Engineer: The target is a glutaredoxin domain-containing protein from Microthrixaceae, with this sequence: MSDHHPPHAEAQSQDPAEVDDTERFVEFYWRPGCPFCMSLKHGLARAGIEMLPFNIWDDQRAADTVRSAAGGNETVPTVGFGGDFLVNPRPAEVLNLIATHDPEWAAELLGAETSKRRWFKRG
The starting binder is a 68-residue minibinder: QKKLSKKEREKMLKEFYEFIGFYIMYRREGDYEFAEELKEKYREYQIKEYGITEEEFDRMMRIGEALQ

Co-folded model of the target and the binder:
């Protein structure tokens, strides 16, 4: 496995916030035509959770990963983070998984949600 | 014209009821752009996977929406 950051990106990627962002994503396992997959993807995006998507129909290694996580079945959506996996989770469960492995990231995500709600309630 | 077995039709309908639940939920939330995107991608999937016609999909949509 190789990081495909181009070598020239070092000068362009020296933003301190980018260092945090490059390590903060969940693995998102999905397939075409899966309504639960589309709904979860949408919910995670609304929560500001960055995803690295794996279409299990196009990627045998991703399919093998899901089978191991789901007890022998290729059940999607499946979310991976910190070496743990959730099968068919809701966005709140994904946030709890994030909190288990990266509590600071989870706190930042929750803070952004609170700020959005306060701004929407302008009197 | 593809004719579905009883098991294939039951699977197709179960998946359809899952989809329409999400579609209606997003419409009630006012997320019309995503609701329409979900419907269109799901329509393409059902046509490919089950060989249903667009007219049949539209009929199932009318029935499913009426049950809400």
């Amino acid at each position: 496995m190789s990081d495909h950051h181009p070598p020239h990106a070092e000068a362009q990627s020296q933003d301190p916030a980018e260092v945090d962002d490059t390590e903060r994503f969940v693995e998102f396992y999905w397939r075409p035509g899966c309504p639960f997959c589309m709904s979860l993807k949408h919910g995670l995006a609304r929560a500001g959770i960055e995803m690295l998507p794996f279409n299990i129909w196009d990627d045998q290694r991703a399919a093998d990963t899901v089978r191991s996580a789901a007890g022998g079945n290729e059940t999607v959506p499946t979310v991976g983070f910190g070496g743990d996996f959730l099968v068919n989770p809701r966005p709140a469960e994904v946030l709890n998984l994030i909190a288990t492995h990266d509590p600071e990231w989870a706190a930042e995500l929750l803070g952004a949600e609170t700020s959005k709600r306060r701004w929407f309630k302008r009197g | 014209q593809k004719k579905l077995s009883k098991k294939e039709r039951e699977k197709m309908l179960k998946e359809f009821y899952e989809f329409i639940g999400f579609y209606i939920m997003y419409r009630r939330e006012g997320d019309y752009e995503f609701a329409e995107e979900l419907k269109e991608k799901y329509r393409e999937y059902q046509i490919k996977e089950y060989g249903i016609t667009e007219e049949e999909f539209d009929r199932m949509m009318r029935i499913g929406e009426a049950l809400q």
Where does it sit?

Analyst: On target helix residues Pro35, Phe36, Met38, Ser39, His42 and Arg46, and loop residues Arg31, Pro32, Gly33 and Trp57. Binder helix 1 supplies Glu18, Phe19, Phe22, Tyr26 and Glu29; helix 2 supplies Phe34, Leu38, Lys41, Tyr42 and Tyr45; Asp31 lies in the loop between them. Every structure and every binding effect discussed here is computed, not measured, so whether any of these designs really binds is unknown.

Engineer: The first step is p.Tyr45Trp. In helix 2, Tyr45 packs against target Pro32, Gly33 and Trp57. Does a larger aromatic ring help?

Analyst: It is predicted to be tolerated, with about the same result, so the current lead stays as it was. Trp45 rests on the same three target residues. Probably one aromatic ring simply stands in for another.

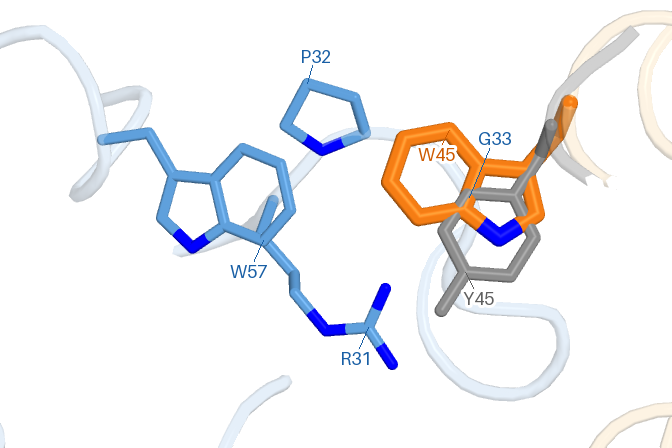
Close-up of p.Tyr45Trp near target Arg31, Pro32, Gly33 and Trp57, with the old side chain gray, the new one orange and the target blue. Each close-up shows one of several predicted models, with close polar atoms joined by dashes; the text goes by what most predictions agree on, which may be fewer bonds.

Engineer: Next is p.Tyr42Gln, also in helix 2. Tyr42 lies against target Pro35. What happens when the ring goes?

Analyst: The predicted effect is strongly positive, and Gln42 is carried into the current lead. Yet Gln42 only grazes target Gly33 and Pro35, while binder Tyr26 gains packing on target Ser39. These contacts don't fully explain so large a gain; a smaller, polar side chain may suit this lightly contacted spot.

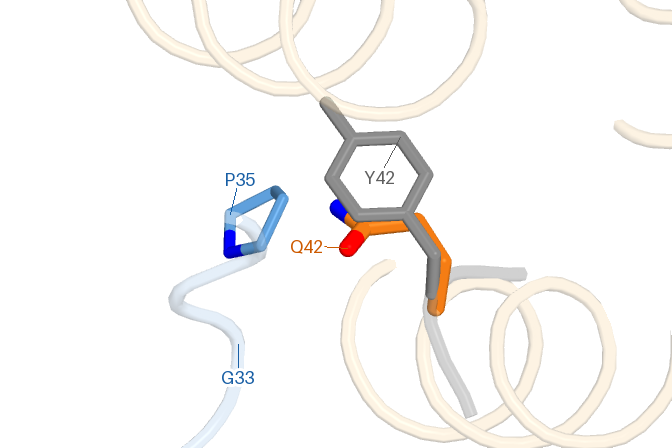
Close-up of p.Tyr42Gln beside target Gly33 and Pro35.

Engineer: This step pairs two helix 2 replacements, p.Phe34Arg and p.Lys41Arg. Phe34 packs on target Met38 and His42, and Lys41 on Met38. Can arginines hold that surface?

Analyst: By the model, the pair is much less likely to bind, and the current lead is unchanged. The predicted complex is too uncertain for its contacts to be read. Losing the nonpolar ring of Phe34 beside Met38 is a plausible cause, but the two replacements aren't separated.

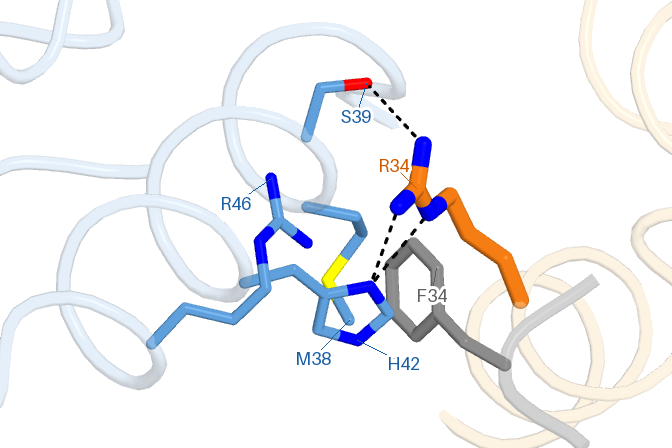
Close-up of p.Phe34Arg near target Met38, Ser39, His42 and Arg46.

Engineer: Now p.Glu18Phe in helix 1 comes with p.Leu38Trp in helix 2. Glu18 packs on target Phe36, and Leu38 on target Met38. Is more aromatic surface useful?

Analyst: Together they are predicted to destabilize the complex severely, so neither is kept. No reliable bound arrangement emerges, which leaves the new contacts unknown. The added bulk may not fit, though the model can't say which replacement matters more.

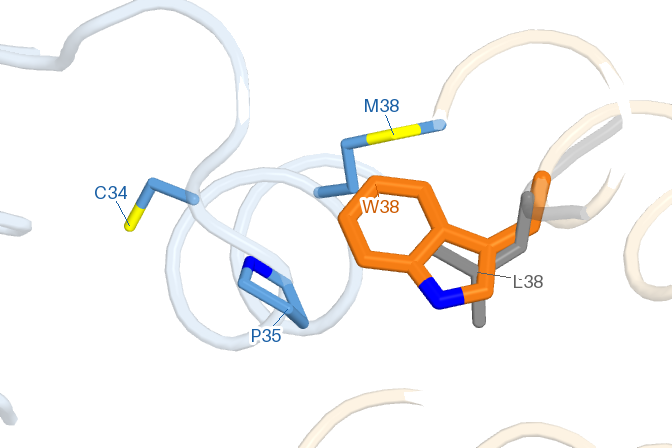
Close-up of p.Leu38Trp, laid onto the earlier design's pose, near target Cys34, Pro35 and Met38.

Engineer: Consider p.Glu37Gln with p.Tyr45Met, both in helix 2. Glu37 makes only slight contact with target Met38, while Tyr45 covers target Pro32, Gly33 and Trp57. Will a flexible nonpolar side chain do at 45?

Analyst: The predicted effect is strongly negative, and the current lead keeps Glu37 and Tyr45. The interface isn't predicted with confidence. Methionine lacks the aromatic ring that Tyr and Trp share, which may matter beside Trp57, but Glu37Gln changes at the same time.

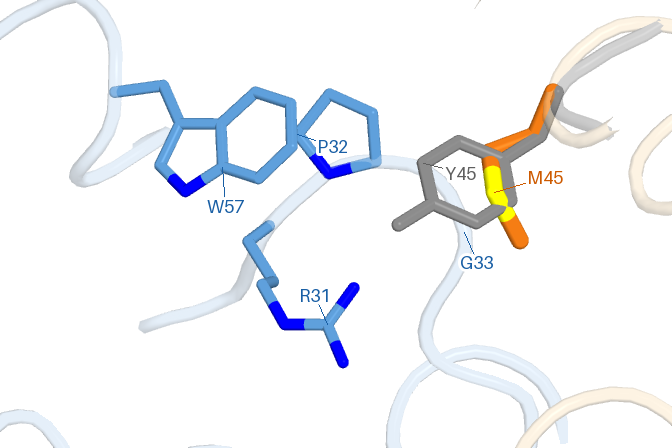
Close-up of p.Tyr45Met, laid onto the earlier design's pose, near target Arg31, Pro32, Gly33 and Trp57.

Engineer: Back to position 42, with p.Gln42Pro alone. Gln42 has light contact with target Gly33 and Pro35. Does proline fit there?

Analyst: This one is predicted to be highly damaging, and Gln42 stays. Pro42 keeps no lasting contact with the target, and binder Tyr26 loses its packing on target Ser39. Proline disrupts helices, so the harm probably comes through the shape of helix 2 more than through the few contacts lost.

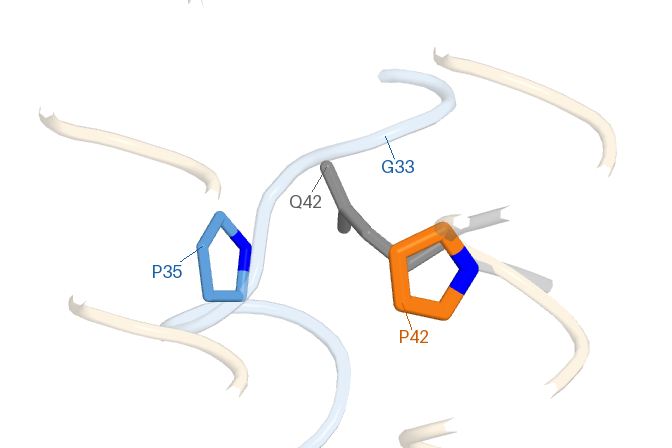
Close-up of p.Gln42Pro near target Gly33 and Pro35.

Engineer: Three replacements follow: p.Glu18Arg and p.Tyr26Arg in helix 1, and p.Leu38Met in helix 2. Glu18 packs on target Phe36; Tyr26 hydrogen-bonds to target Ser39 and packs on Ser39 and His42; Leu38 packs on target Met38. What does the set do?

Analyst: It is far less likely to bind, by the model, and the current lead holds. The bound pose can't be trusted, so no new contacts can be named. Arg26 gives up an aromatic ring and adds positive charge to a region that already contains target Arg46, a possible reason, though the three effects can't be divided.

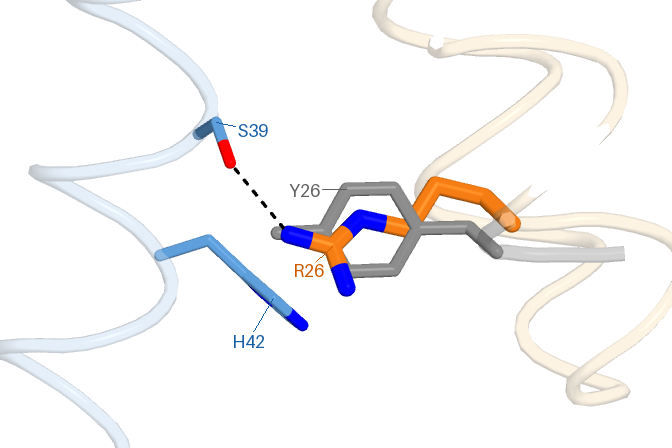
Close-up of p.Tyr26Arg near target Ser39 and His42.

Engineer: The next step is p.Tyr45Phe by itself. It removes only the hydroxyl from the ring that packs on target Pro32, Gly33 and Trp57. Is that hydroxyl needed?

Analyst: Apparently not: the replacement is predicted to be neutral, and the current lead retains Tyr45. Phe45 holds the same three target residues, and binder Glu18 also picks up target Pro35. The ring likely matters more than its polar group.

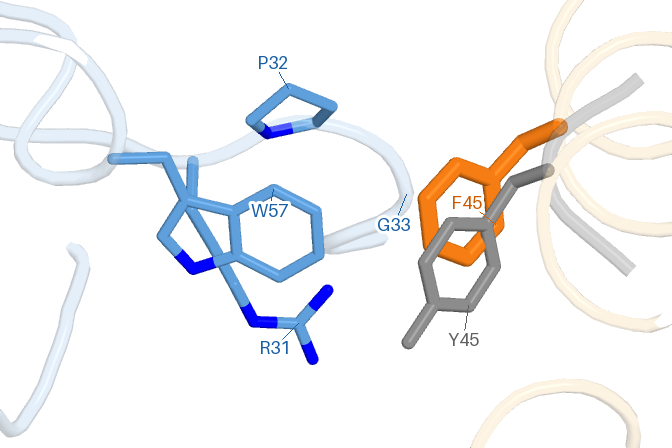
Close-up of p.Tyr45Phe near target Arg31, Pro32, Gly33 and Trp57.

Engineer: What about p.Glu37Phe alone? Glu37 in helix 2 has only a marginal contact with target Met38.

Analyst: The model expects it to destabilize the complex strongly, and Glu37 remains. With no dependable pose, where Phe37 goes is unclear. The slight contact lost doesn't explain a drop this large.

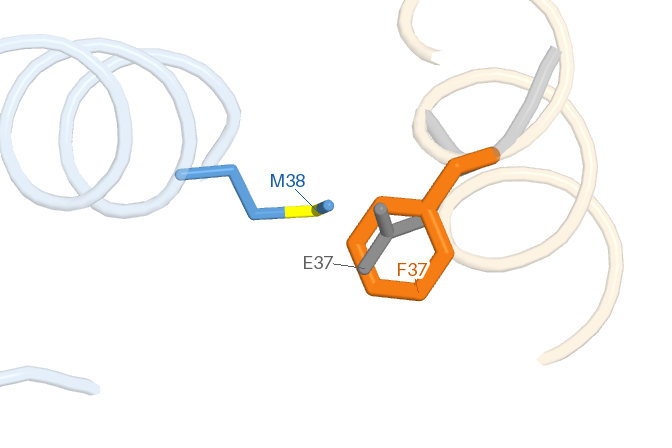
Close-up of p.Glu37Phe, laid onto the earlier design's pose, near target Met38.

Engineer: Here is another triple: p.Phe22Leu and p.Tyr23Leu in helix 1, with p.Leu67Ala in helix 3. Phe22 packs on target Pro35, Phe36 and Ser39; the other two residues don't touch the target. Does trimming Phe22 cost contact?

Analyst: No, and the set is predicted to stabilize the complex, so all three replacements join the current lead. Leu22 still covers Pro35, Phe36 and Ser39, positions 23 and 67 remain off the target, and binder Glu18 now packs on target Pro35 as well. Leucine is smaller but still nonpolar, which may be why the contact survives. The source of the gain can't be assigned.

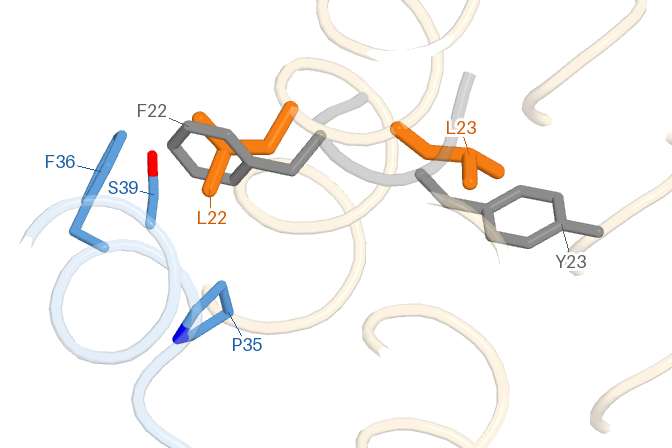
Close-up of p.Phe22Leu and p.Tyr23Leu near target Pro35, Phe36 and Ser39.

Engineer: On that lead, try p.Glu18Ile, p.Asp31Asn and p.Gln42Leu. Glu18 packs on target Pro35 and Phe36; Asp31 hydrogen-bonds to target His42 and forms a salt bridge with target Arg46; Gln42 lightly touches target Gly33 and Pro35. Can these polar residues be neutralized or made greasy?

Analyst: Not as a set: the predicted effect is heavily negative, and none is adopted. The model settles on no convincing complex. Asn31 has no charge to pair with Arg46, which may contribute, but the other two replacements could be to blame as well.

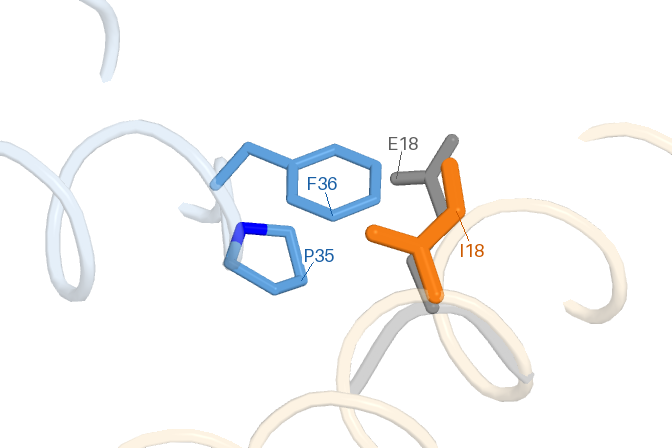
Close-up of p.Glu18Ile, laid onto the earlier design's pose, near target Pro35 and Phe36.

Engineer: Now p.Glu18Gln is combined with p.Tyr45Phe. Glu18 packs on target Pro35 and Phe36, and Tyr45 on target Pro32, Gly33 and Trp57. Does this milder change at 18 work?

Analyst: The pair is predicted to be advantageous, and both enter the current lead. Gln18 and Phe45 keep every contact of the residues they replace. Tyr45Phe alone was neutral on an earlier lead, which hints that losing the charge at 18 helps, but Glu18Gln is never tested alone.

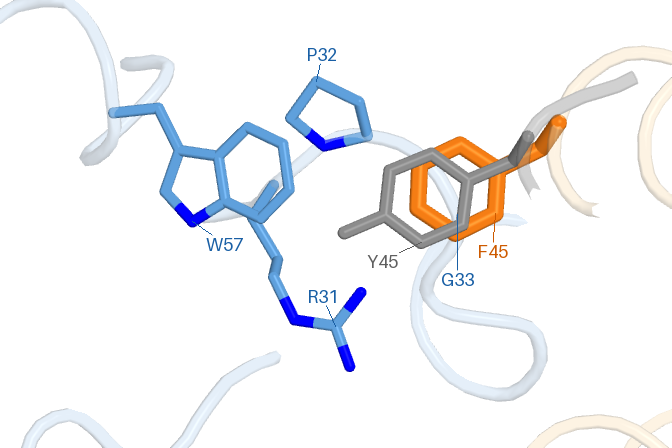
Close-up of p.Tyr45Phe near target Arg31, Pro32, Gly33 and Trp57.

Engineer: This step brings p.Phe19Tyr in helix 1 together with p.Glu37Phe, seen before. Phe19 packs on target Pro35; Glu37 barely reaches target Met38. What happens on the newer lead?

Analyst: The combination is predicted to be tolerated, with no real change, so the current lead keeps Phe19 and Glu37. The side chain of Tyr19 hydrogen-bonds to the backbone of target Gly33 and packs on Pro35 and Met38. Phe37 has no stable target contact, while binder Glu15 gains packing on Pro35. Tyr19 adds a polar group yet keeps the ring, which may explain why it fits. Why Phe37 is acceptable here but not earlier is unresolved.

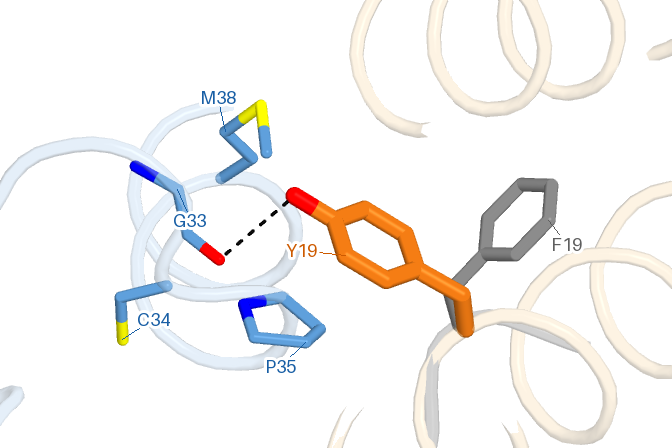
Close-up of p.Phe19Tyr near target Gly33, Cys34, Pro35 and Met38.

Engineer: Next come p.Tyr26Gln and p.Glu29Gln in helix 1, with p.Asp31Ser in the loop. Tyr26 hydrogen-bonds to target Ser39 and packs on Ser39 and His42; Glu29 barely meets target Arg46; Asp31 hydrogen-bonds to His42 and pairs with Arg46. Are smaller or uncharged polar groups enough?

Analyst: By the model they are much less likely to bind, and the current lead is untouched. The predicted pose is too unsure to show what replaces the old contacts. The set removes an aromatic ring and two negative charges near Arg46, a likely but undivided cause.

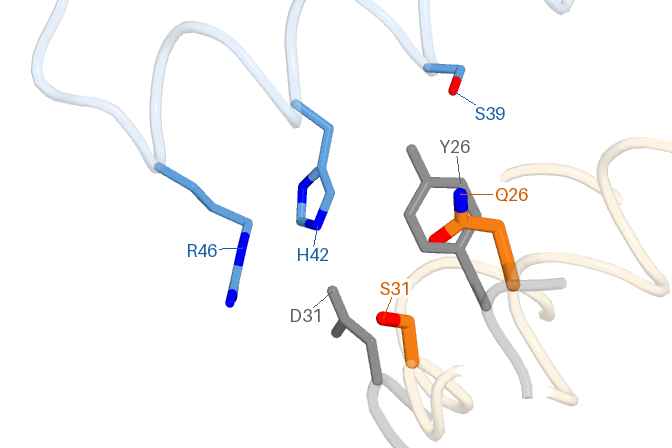
Close-up of p.Tyr26Gln and p.Asp31Ser near target Ser39, His42 and Arg46.

Engineer: Then p.Gln1Asn, p.Ile20Met and p.Lys41Glu. Only Lys41 touches the target, packing on Met38. Does reversing its charge matter?

Analyst: Little changes: the set is predicted to be neutral and isn't carried forward. Glu41 still packs on Met38, and positions 1 and 20 stay clear of the target. That contact seems not to depend on the sign of the charge.

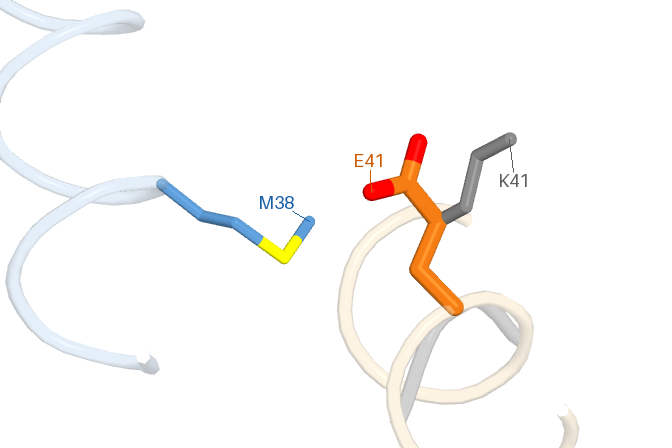
Close-up of p.Lys41Glu near target Met38.

Engineer: Finally, p.Lys41Glu returns with p.Arg43Lys, both in helix 2. Lys41 packs on target Met38; Arg43 has no steady contact. Is the result any different?

Analyst: It is again predicted to be tolerated, at about the same level, and the current lead stands. Glu41 keeps its place on Met38, and Lys43 remains off the target. Arg43Lys also preserves the positive charge, so a small effect is unsurprising.

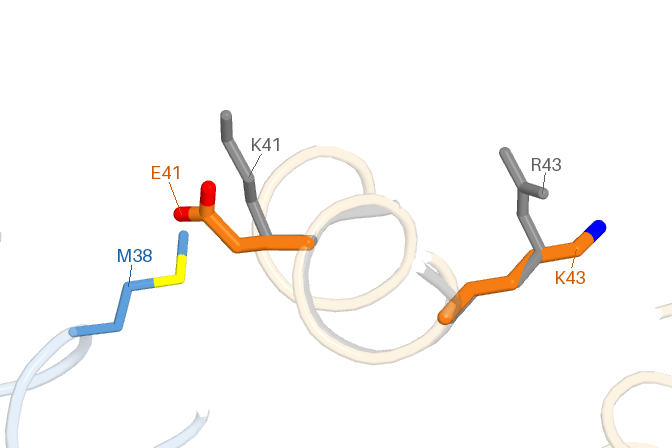
Close-up of p.Lys41Glu and p.Arg43Lys near target Met38.

Engineer: Which design comes out best?

Analyst: The one carrying Gln18, Leu22, Leu23, Gln42, Phe45 and Ala67. It is predicted to be far better than the start, with a confidently modelled interface: QKKLSKKEREKMLKEFYQFIGLLIMYRREGDYEFAEELKEKQREFQIKEYGITEEEFDRMMRIGEAAQ

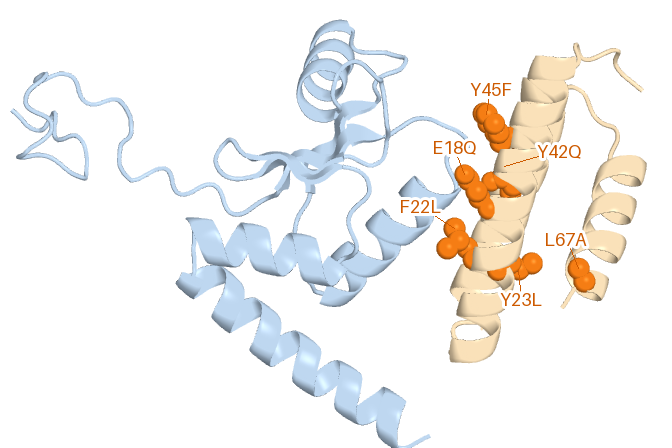
The whole final complex, with the target pale blue, the binder pale orange and the side chains that differ from the start as orange spheres.

Engineer: So what does this target want from a binder?

Analyst: The predictions favor an aromatic side chain at 45, against target Pro32, Gly33 and Trp57: Tyr, Trp and Phe all serve, while Met appears only in a failing pair. Around target Pro35 and Phe36, they favor Phe or Tyr at 19, Phe or Leu at 22, and Glu or Gln at 18; Phe, Arg and Ile at 18 occur only in failing sets.

Toward target Met38, Ser39, His42 and Arg46, the safest course is to keep Phe34, Leu38, Tyr26 and the negative charge of Asp31. Every replacement tried at those four fails, but always in company, so each one's own share is uncertain. Position 41 accepts Lys or Glu.

At 42, Gln is favored over Tyr, and proline is clearly to be avoided. Phe at 37 is risky: damaging alone, yet tolerated beside Tyr19 on a later lead. Above all, the predictions advise against putting arginine in place of the residues that pack on this surface, since both sets that do so fail.